# Minibinder mutants against shikimate kinase

Target, shikimate kinase from a Rhodothermales bacterium: MASGKSSLGRNVAAELEFGFLDLDRAIEAEAEKTIRDIFREDGEQAFRAAESAALRATSDLHEHVIALGGGTLVAESNMDWALGHGIVVFLDLPEEELVRRLSRSRTRRPLVEAMLKNPGQLERTVAQLLAERRSAYEKAHLTFRPEKTTAPKNARLLVRCLLPLLEKEDRGSPD

Starting minibinder: SFLGRYDSEEELDRAQADYQRRQAGGHAERVRERLRAAGLSPEDWPRIFYIEEPLDPASDSALR

Co-folded model of the target and the binder:
Amino acid sequence: MASGKSSLGRNVAAELEFGFLDLDRAIEAEAEKTIRDIFREDGEQAFRAAESAALRATSDLHEHVIALGGGTLVAESNMDWALGHGIVVFLDLPEEELVRRLSRSRTRRPLVEAMLKNPGQLERTVAQLLAERRSAYEKAHLTFRPEKTTAPKNARLLVRCLLPLLEKEDRGSPD
Amino acid sequence: SFLGRYDSEEELDRAQADYQRRQAGGHAERVRERLRAAGLSPEDWPRIFYIEEPLDPASDSALR
């Protein structure tokens, strides 16, 4: 399975002939420093405020795929806002795949490295985080479970779910 | 990569077709209903897709 949200999202954007934006890059561009430095210098609450502001600024875009930083929509205010300003897609990856990605990532944080030293710890933490987030993610307009194949092929599968939403429909009775 | 034999590729193509049938009809209409409930007109509805992947090791704030 291809890596991360940027690979799938970038391929989806290419198929749709849409623009692509990684929200983390937008956060860093506005702050003029890395997310690591935001956390270190300004703290977690400053990061969450910057994240929320970057998300809201995307409403100025059109015909875009926005790759969100993997916990952005856990905050109810961010999810509610996104639901009203775009079509929200949640990528429903299997837990074992999430564990595998975390254990092999070059951007692994000390917390993940510590968990890897205790058998089963990372698996339990992943399961707990997903369970805690389930109610938020269930609000998404579309849940997509990528198949065990390449990012370009998964992107084509997702695009086929999305294209009907881009067609104008003949309306008889709008609600 | 998963491709290795004709049988494997043929099985993938069938799985793709089955997935497409289930996704195209039900998801699109449910999304349209949610957009209408939110007051978005089809002429004006957003052409922005927000994609979230949980627990992304590069970006998920719970793991930073």

All structures and binding outcomes here come from computation, and none has been measured.

Mutant 1. Think of F49M/S59E as a predicted downgrade to binding, so the starting design remains the incumbent. Phe49, on the binder's strand, pairs with the target backbone and rests against target Leu16, Phe18, Ile87, Leu162 and Leu166. Binder Ser59, in a loop, hydrogen-bonds to the target's Gly70 backbone. The mutant has no reliable pose, leaving it unclear which mutation does the harm.

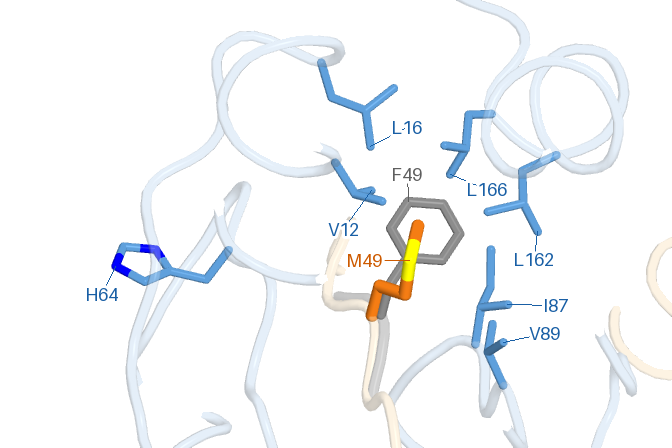
F49M near target Leu16, Ile87, Leu162 and Leu166, with the old side chain gray, the new one orange and target residues blue. The close-ups each come from a single predicted structure, whose polar contacts are dashed; a bond that most other predictions lack is treated as absent in the text.

Mutant 2. With Q16F/Q20L, the binder is predicted to outperform the incumbent, and both mutations are kept. In the binder's first helix, Gln16 touches target Leu157, while Gln20 has no lasting partner. The pose changes, placing Phe16 against target Ala26, Ile27, Glu30, Ala50, Ala53 and Ala54, and Leu20 against Ala57 and Thr58. Large nonpolar side chains plausibly suit this alanine-rich surface.

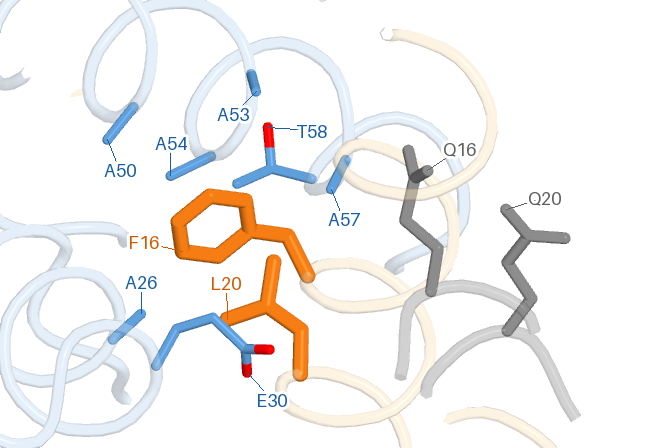
Q16F/Q20L near target Ala26, Ala50, Ala53 and Ala57, with the old binder laid onto the new pose.

Mutant 3. The modelled outcome of W45Y is a more stable complex, and it becomes the incumbent. Binder Trp45, in the loop before the strand, only grazes target Asp170, whereas Tyr45 lies against it. Nearby, binder Pro42 and Pro46 gain backbone hydrogen bonds with target His62 and Glu63. The smaller ring may let the loop settle closer.

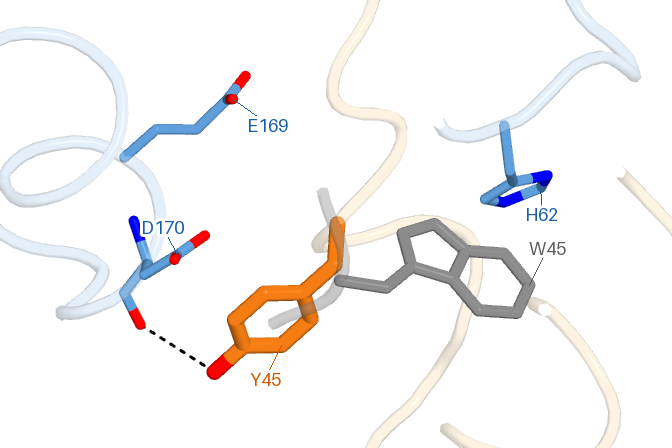
W45Y near target His62, Glu169 and Asp170.

Mutant 4. Incorporating A28E is expected to boost affinity, and it is carried forward. Ala28, in the binder's second helix, touches only target Leu61. Glutamate keeps that contact and hydrogen-bonds to both the backbone and side chain of target His62. A longer, polar side chain probably helps fasten the helix to this target loop.

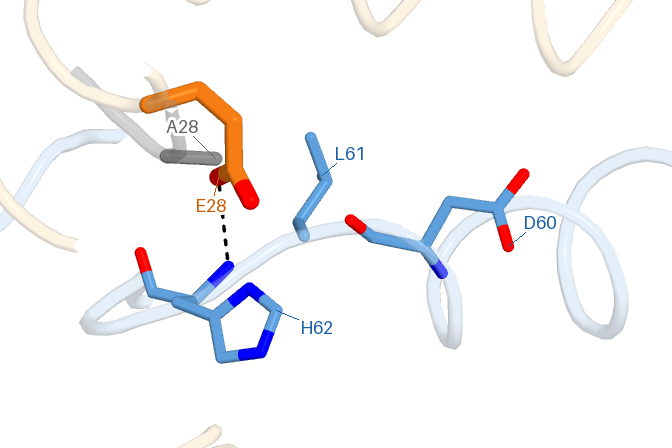
A28E near target Asp60, Leu61 and His62.

Mutant 5. Relative to the incumbent, R47L is predicted to bind far worse and is dropped. Binder Arg47, just before the strand, forms salt bridges with target Glu63 and Asp170 and lies against Phe18 and Leu166. Leucine keeps the backbone pairing, but its side chain touches only Glu63, and the pose moves. This acidic spot appears to need arginine's charge and reach.

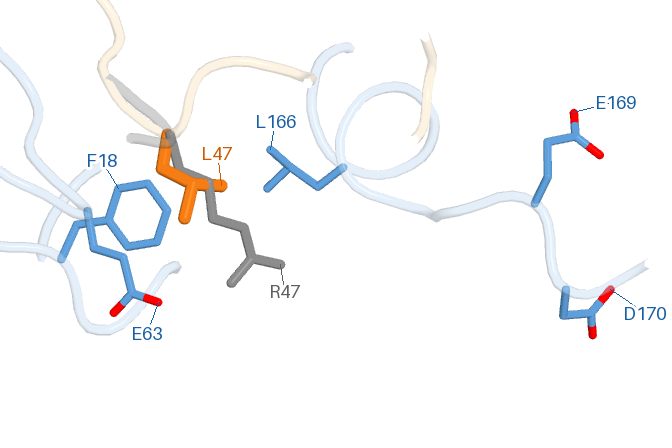
R47L near target Phe18, Glu63, Leu166 and Asp170.

Mutant 6. Think of R21L/F49I as a large predicted downgrade to binding, with neither mutation kept. The binder's first helix loses the salt bridge from Arg21 to target Asp60. On the strand, Ile49 retains backbone pairing but loses the phenylalanine's contacts with target Leu16, Phe18 and Leu166, and the binder repositions. An underfilled pocket is a plausible cause, though neither mutation is tested alone.

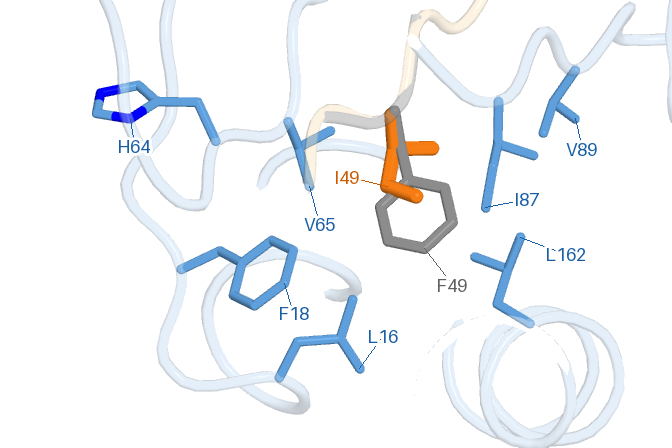
F49I near target Leu16, Phe18, Val65, Ile87 and Leu162.

Mutant 7. With A15Y/Y19F, the binder is predicted to underperform the incumbent, which stays. Both sites are in the binder's first helix. Tyr15 skims target Glu30 much as alanine does, and Phe19 keeps the tyrosine's contacts with target Ala26 and Ala29. These contacts do not explain the decline, although the binder's N-terminus loses some of its hold on target Ala31, Ile38 and Asp42.

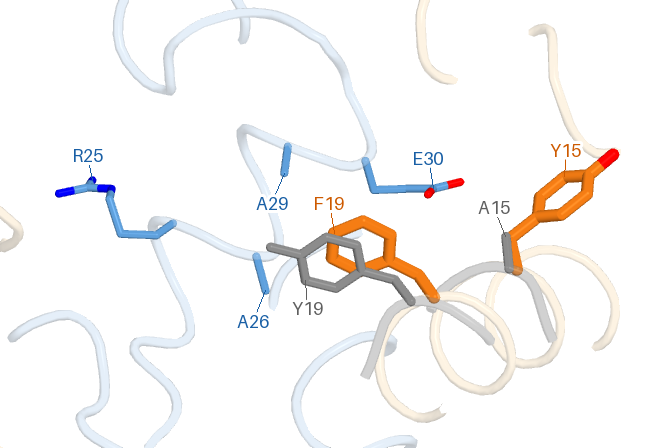
A15Y/Y19F near target Ala26, Ala29 and Glu30.

Mutant 8. The modelled outcome of E9A/D13Q/R21L is a more stable complex, and all three mutations join the incumbent. They remove salt bridges from the binder's first helix: Glu9 and Asp13 with target Arg56, and Arg21 with target Asp60. Ala9 has no regular partner, Gln13 rests on target Arg56 and Ala57, and Leu21 on Asp60. The bridges may be worth little, as is common near solvent, but no single mutation can be credited. R21L's presence here makes F49I the likelier liability in mutant 6.

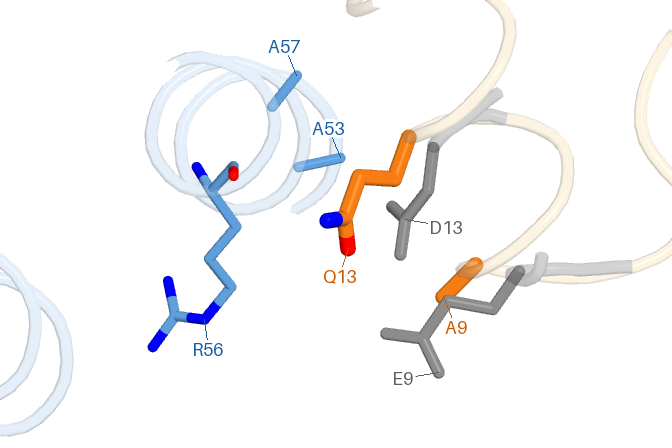
E9A/D13Q near target Ala53, Arg56 and Ala57.

Mutant 9. Incorporating R34V/P54Y is expected to reduce affinity, so the incumbent stands. Val34, in the binder's second helix, gives up the arginine's salt bridge with target Glu63. Just past the strand, Tyr54 keeps the proline's contacts with target Phe90, Leu98, Leu130 and Tyr137 and adds Asp92 and Arg133, but neighboring binder residues lose contacts. Either the lost charge or a disturbed loop could be responsible.

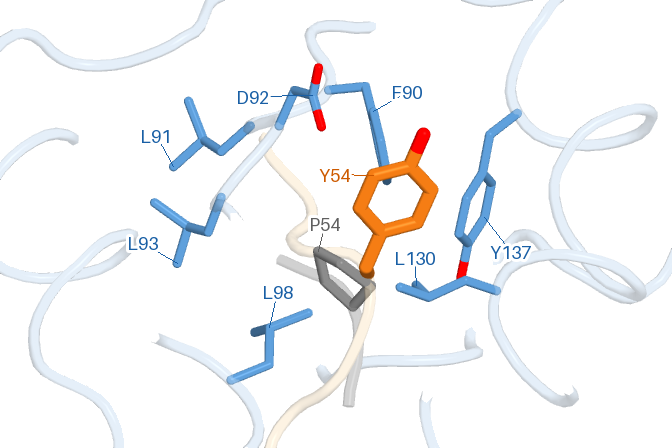
P54Y near target Phe90, Asp92, Leu98, Leu130 and Tyr137.

Mutant 10. Relative to the incumbent, Y19K is predicted to bind about the same and is not adopted. Binder Tyr19 lies on target Ala26 and Ala29, whereas lysine forms a salt bridge with Glu30. The new charge pair may simply offset the lost packing.

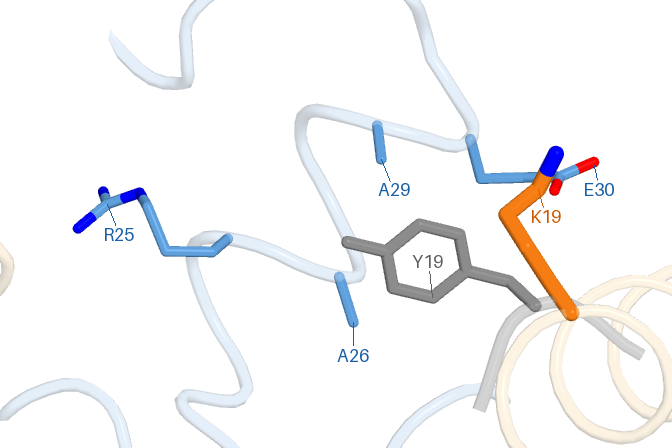
Y19K near target Ala26, Ala29 and Glu30.

Mutant 11. Think of L20N as neutral for predicted binding, so the incumbent keeps Leu20. That leucine touches target Leu21, Ala57, Thr58 and Leu61. Asparagine retains the target leucines, loses Thr58 and hydrogen-bonds to the Ala57 backbone. The site apparently accepts a polar side chain that finds a partner.

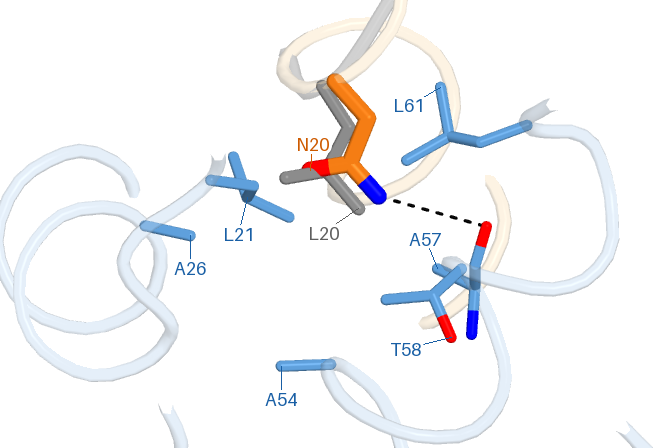
L20N near target Leu21, Ala57, Thr58 and Leu61.

Mutant 12. With A62G, the binder is predicted to perform like the incumbent, which is retained. Ala62, in the binder's C-terminal loop, touches target Leu129, while glycine scarcely reaches Leu129 or Arg133. The methyl group seems to contribute little.

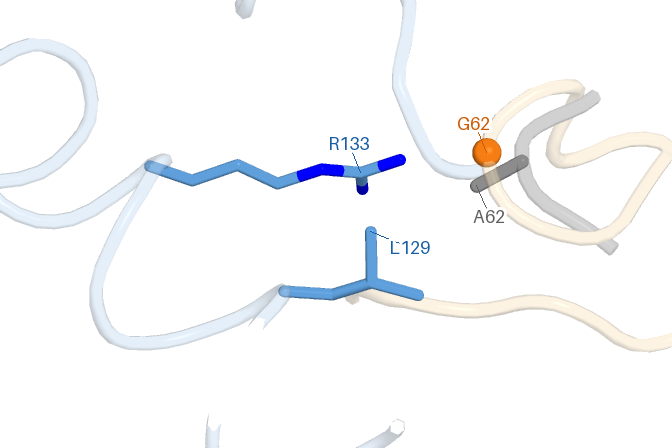
A62G near target Leu129 and Arg133.

Mutant 13. The modelled outcome of E28N is a complex of about the same stability, and binder Glu28 stays. Asparagine loses the hydrogen bond to the target's His62 side chain but bonds to the backbone of Asp60 and His62, still touching Leu61. Together with A28E, this suggests that hydrogen bonding matters more here than negative charge.

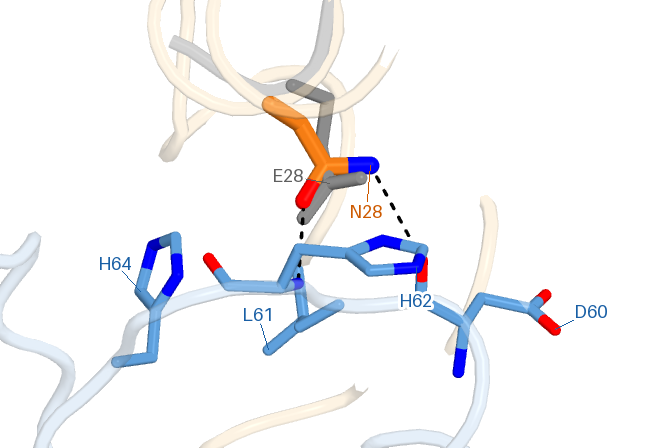
E28N near target Asp60, Leu61 and His62.

Mutant 14. Incorporating R32H/I51Q is expected to reduce affinity sharply, and neither is kept. Position 32, in the binder's second helix, only brushes target His62 either way. On the strand, Ile51 touches target Val65 and Leu91 and pairs with Ile66 and Leu68. Gln51 instead pairs with target Val89 and Leu91, the former partners of binder Glu52, and hydrogen-bonds to the Gly70 backbone. A polar residue at this nonpolar site may push the strand out of register, though I51Q is not isolated.

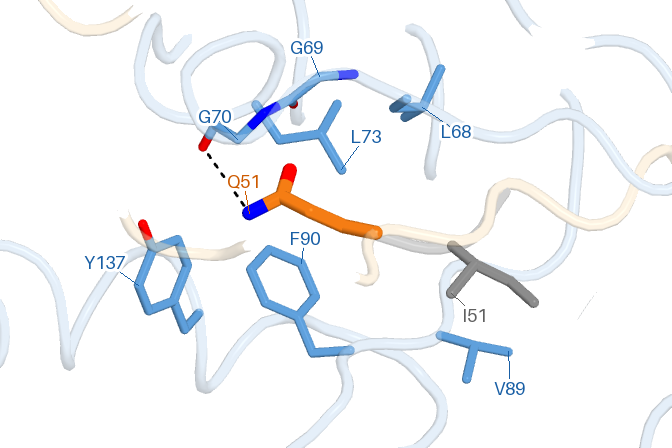
I51Q near target Leu68, Gly70, Val89 and Phe90.

Mutant 15. Relative to the incumbent, Y19N/V31P is predicted to bind far worse and is discarded. Binder Asn19 trades packing on target Ala26 and Ala29 for a hydrogen bond to Glu30. Binder Pro31 loses the valine's contacts with target His62 and Glu63. Since position 19 tolerates lysine, proline disrupting the second helix is the likelier cause, although asparagine may contribute.

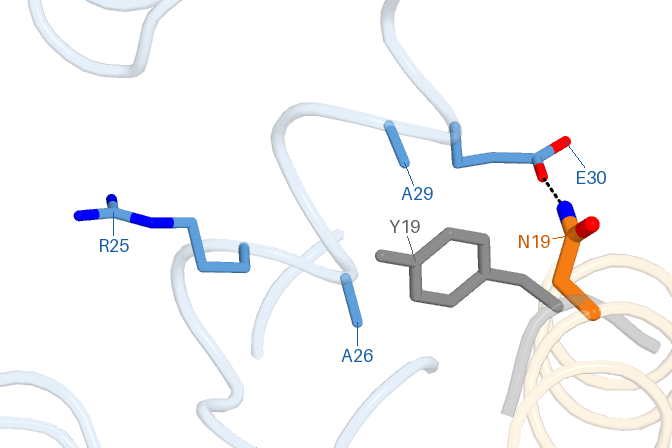
Y19N near target Ala26, Ala29 and Glu30.

Mutant 16. Think of E52P as neutral for predicted binding, leaving the incumbent in place. Glu52, on the binder's strand, pairs with target Val89 and Leu91 and hydrogen-bonds to Tyr137 and the Gly71–Leu73 backbone. Proline touches only Leu73. Binder Glu53 gains backbone bonds with target Leu68 and Gly70, which may compensate for this surprisingly harmless loss.

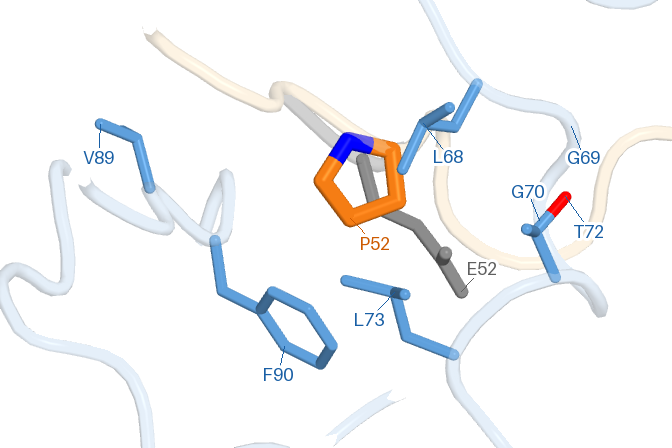
E52P near target Leu68, Gly70, Leu73 and Val89.

The best design is mutant 8, which carries E9A/D13Q/Q16F/Q20L/R21L/A28E/W45Y and is predicted to bind far better than the start: SFLGRYDSAEELQRAFADYLLRQAGGHEERVRERLRAAGLSPEDYPRIFYIEEPLDPASDSALR

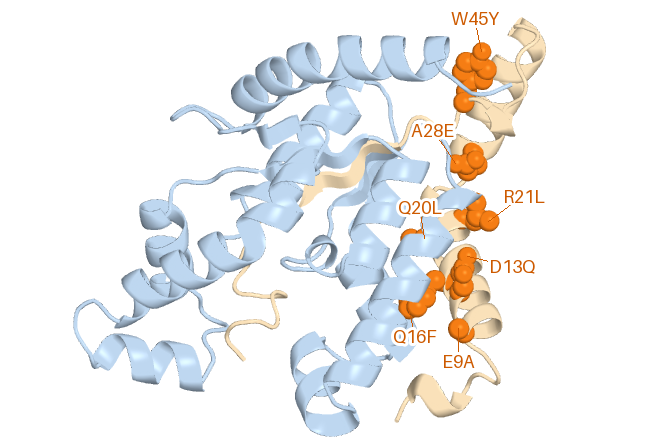
The whole final complex, with the target pale blue, the binder pale orange and side chains that differ from the start as orange spheres.

Against this target, the predictions favor a binder strand paired with target His64–Leu68 and Ile87–Leu91. Binder Phe49 and Ile51 fill its nonpolar sites, alongside the unmutated Tyr50, while Arg47 reaches target Glu63 and Asp170. They also favor phenylalanine at binder position 16 on the alanine-rich surface, with leucine or asparagine at 20, a hydrogen-bonding side chain at 28 for the target's His62 loop, and tyrosine over tryptophan at 45.

Binder positions 19, 52 and 62 each tolerate a substitution, and the first helix's salt bridges appear dispensable. The clearest change to avoid is leucine in place of Arg47. On evidence from paired mutations only, the predictions also disfavor replacing Phe49, making position 51 polar and putting proline at 31.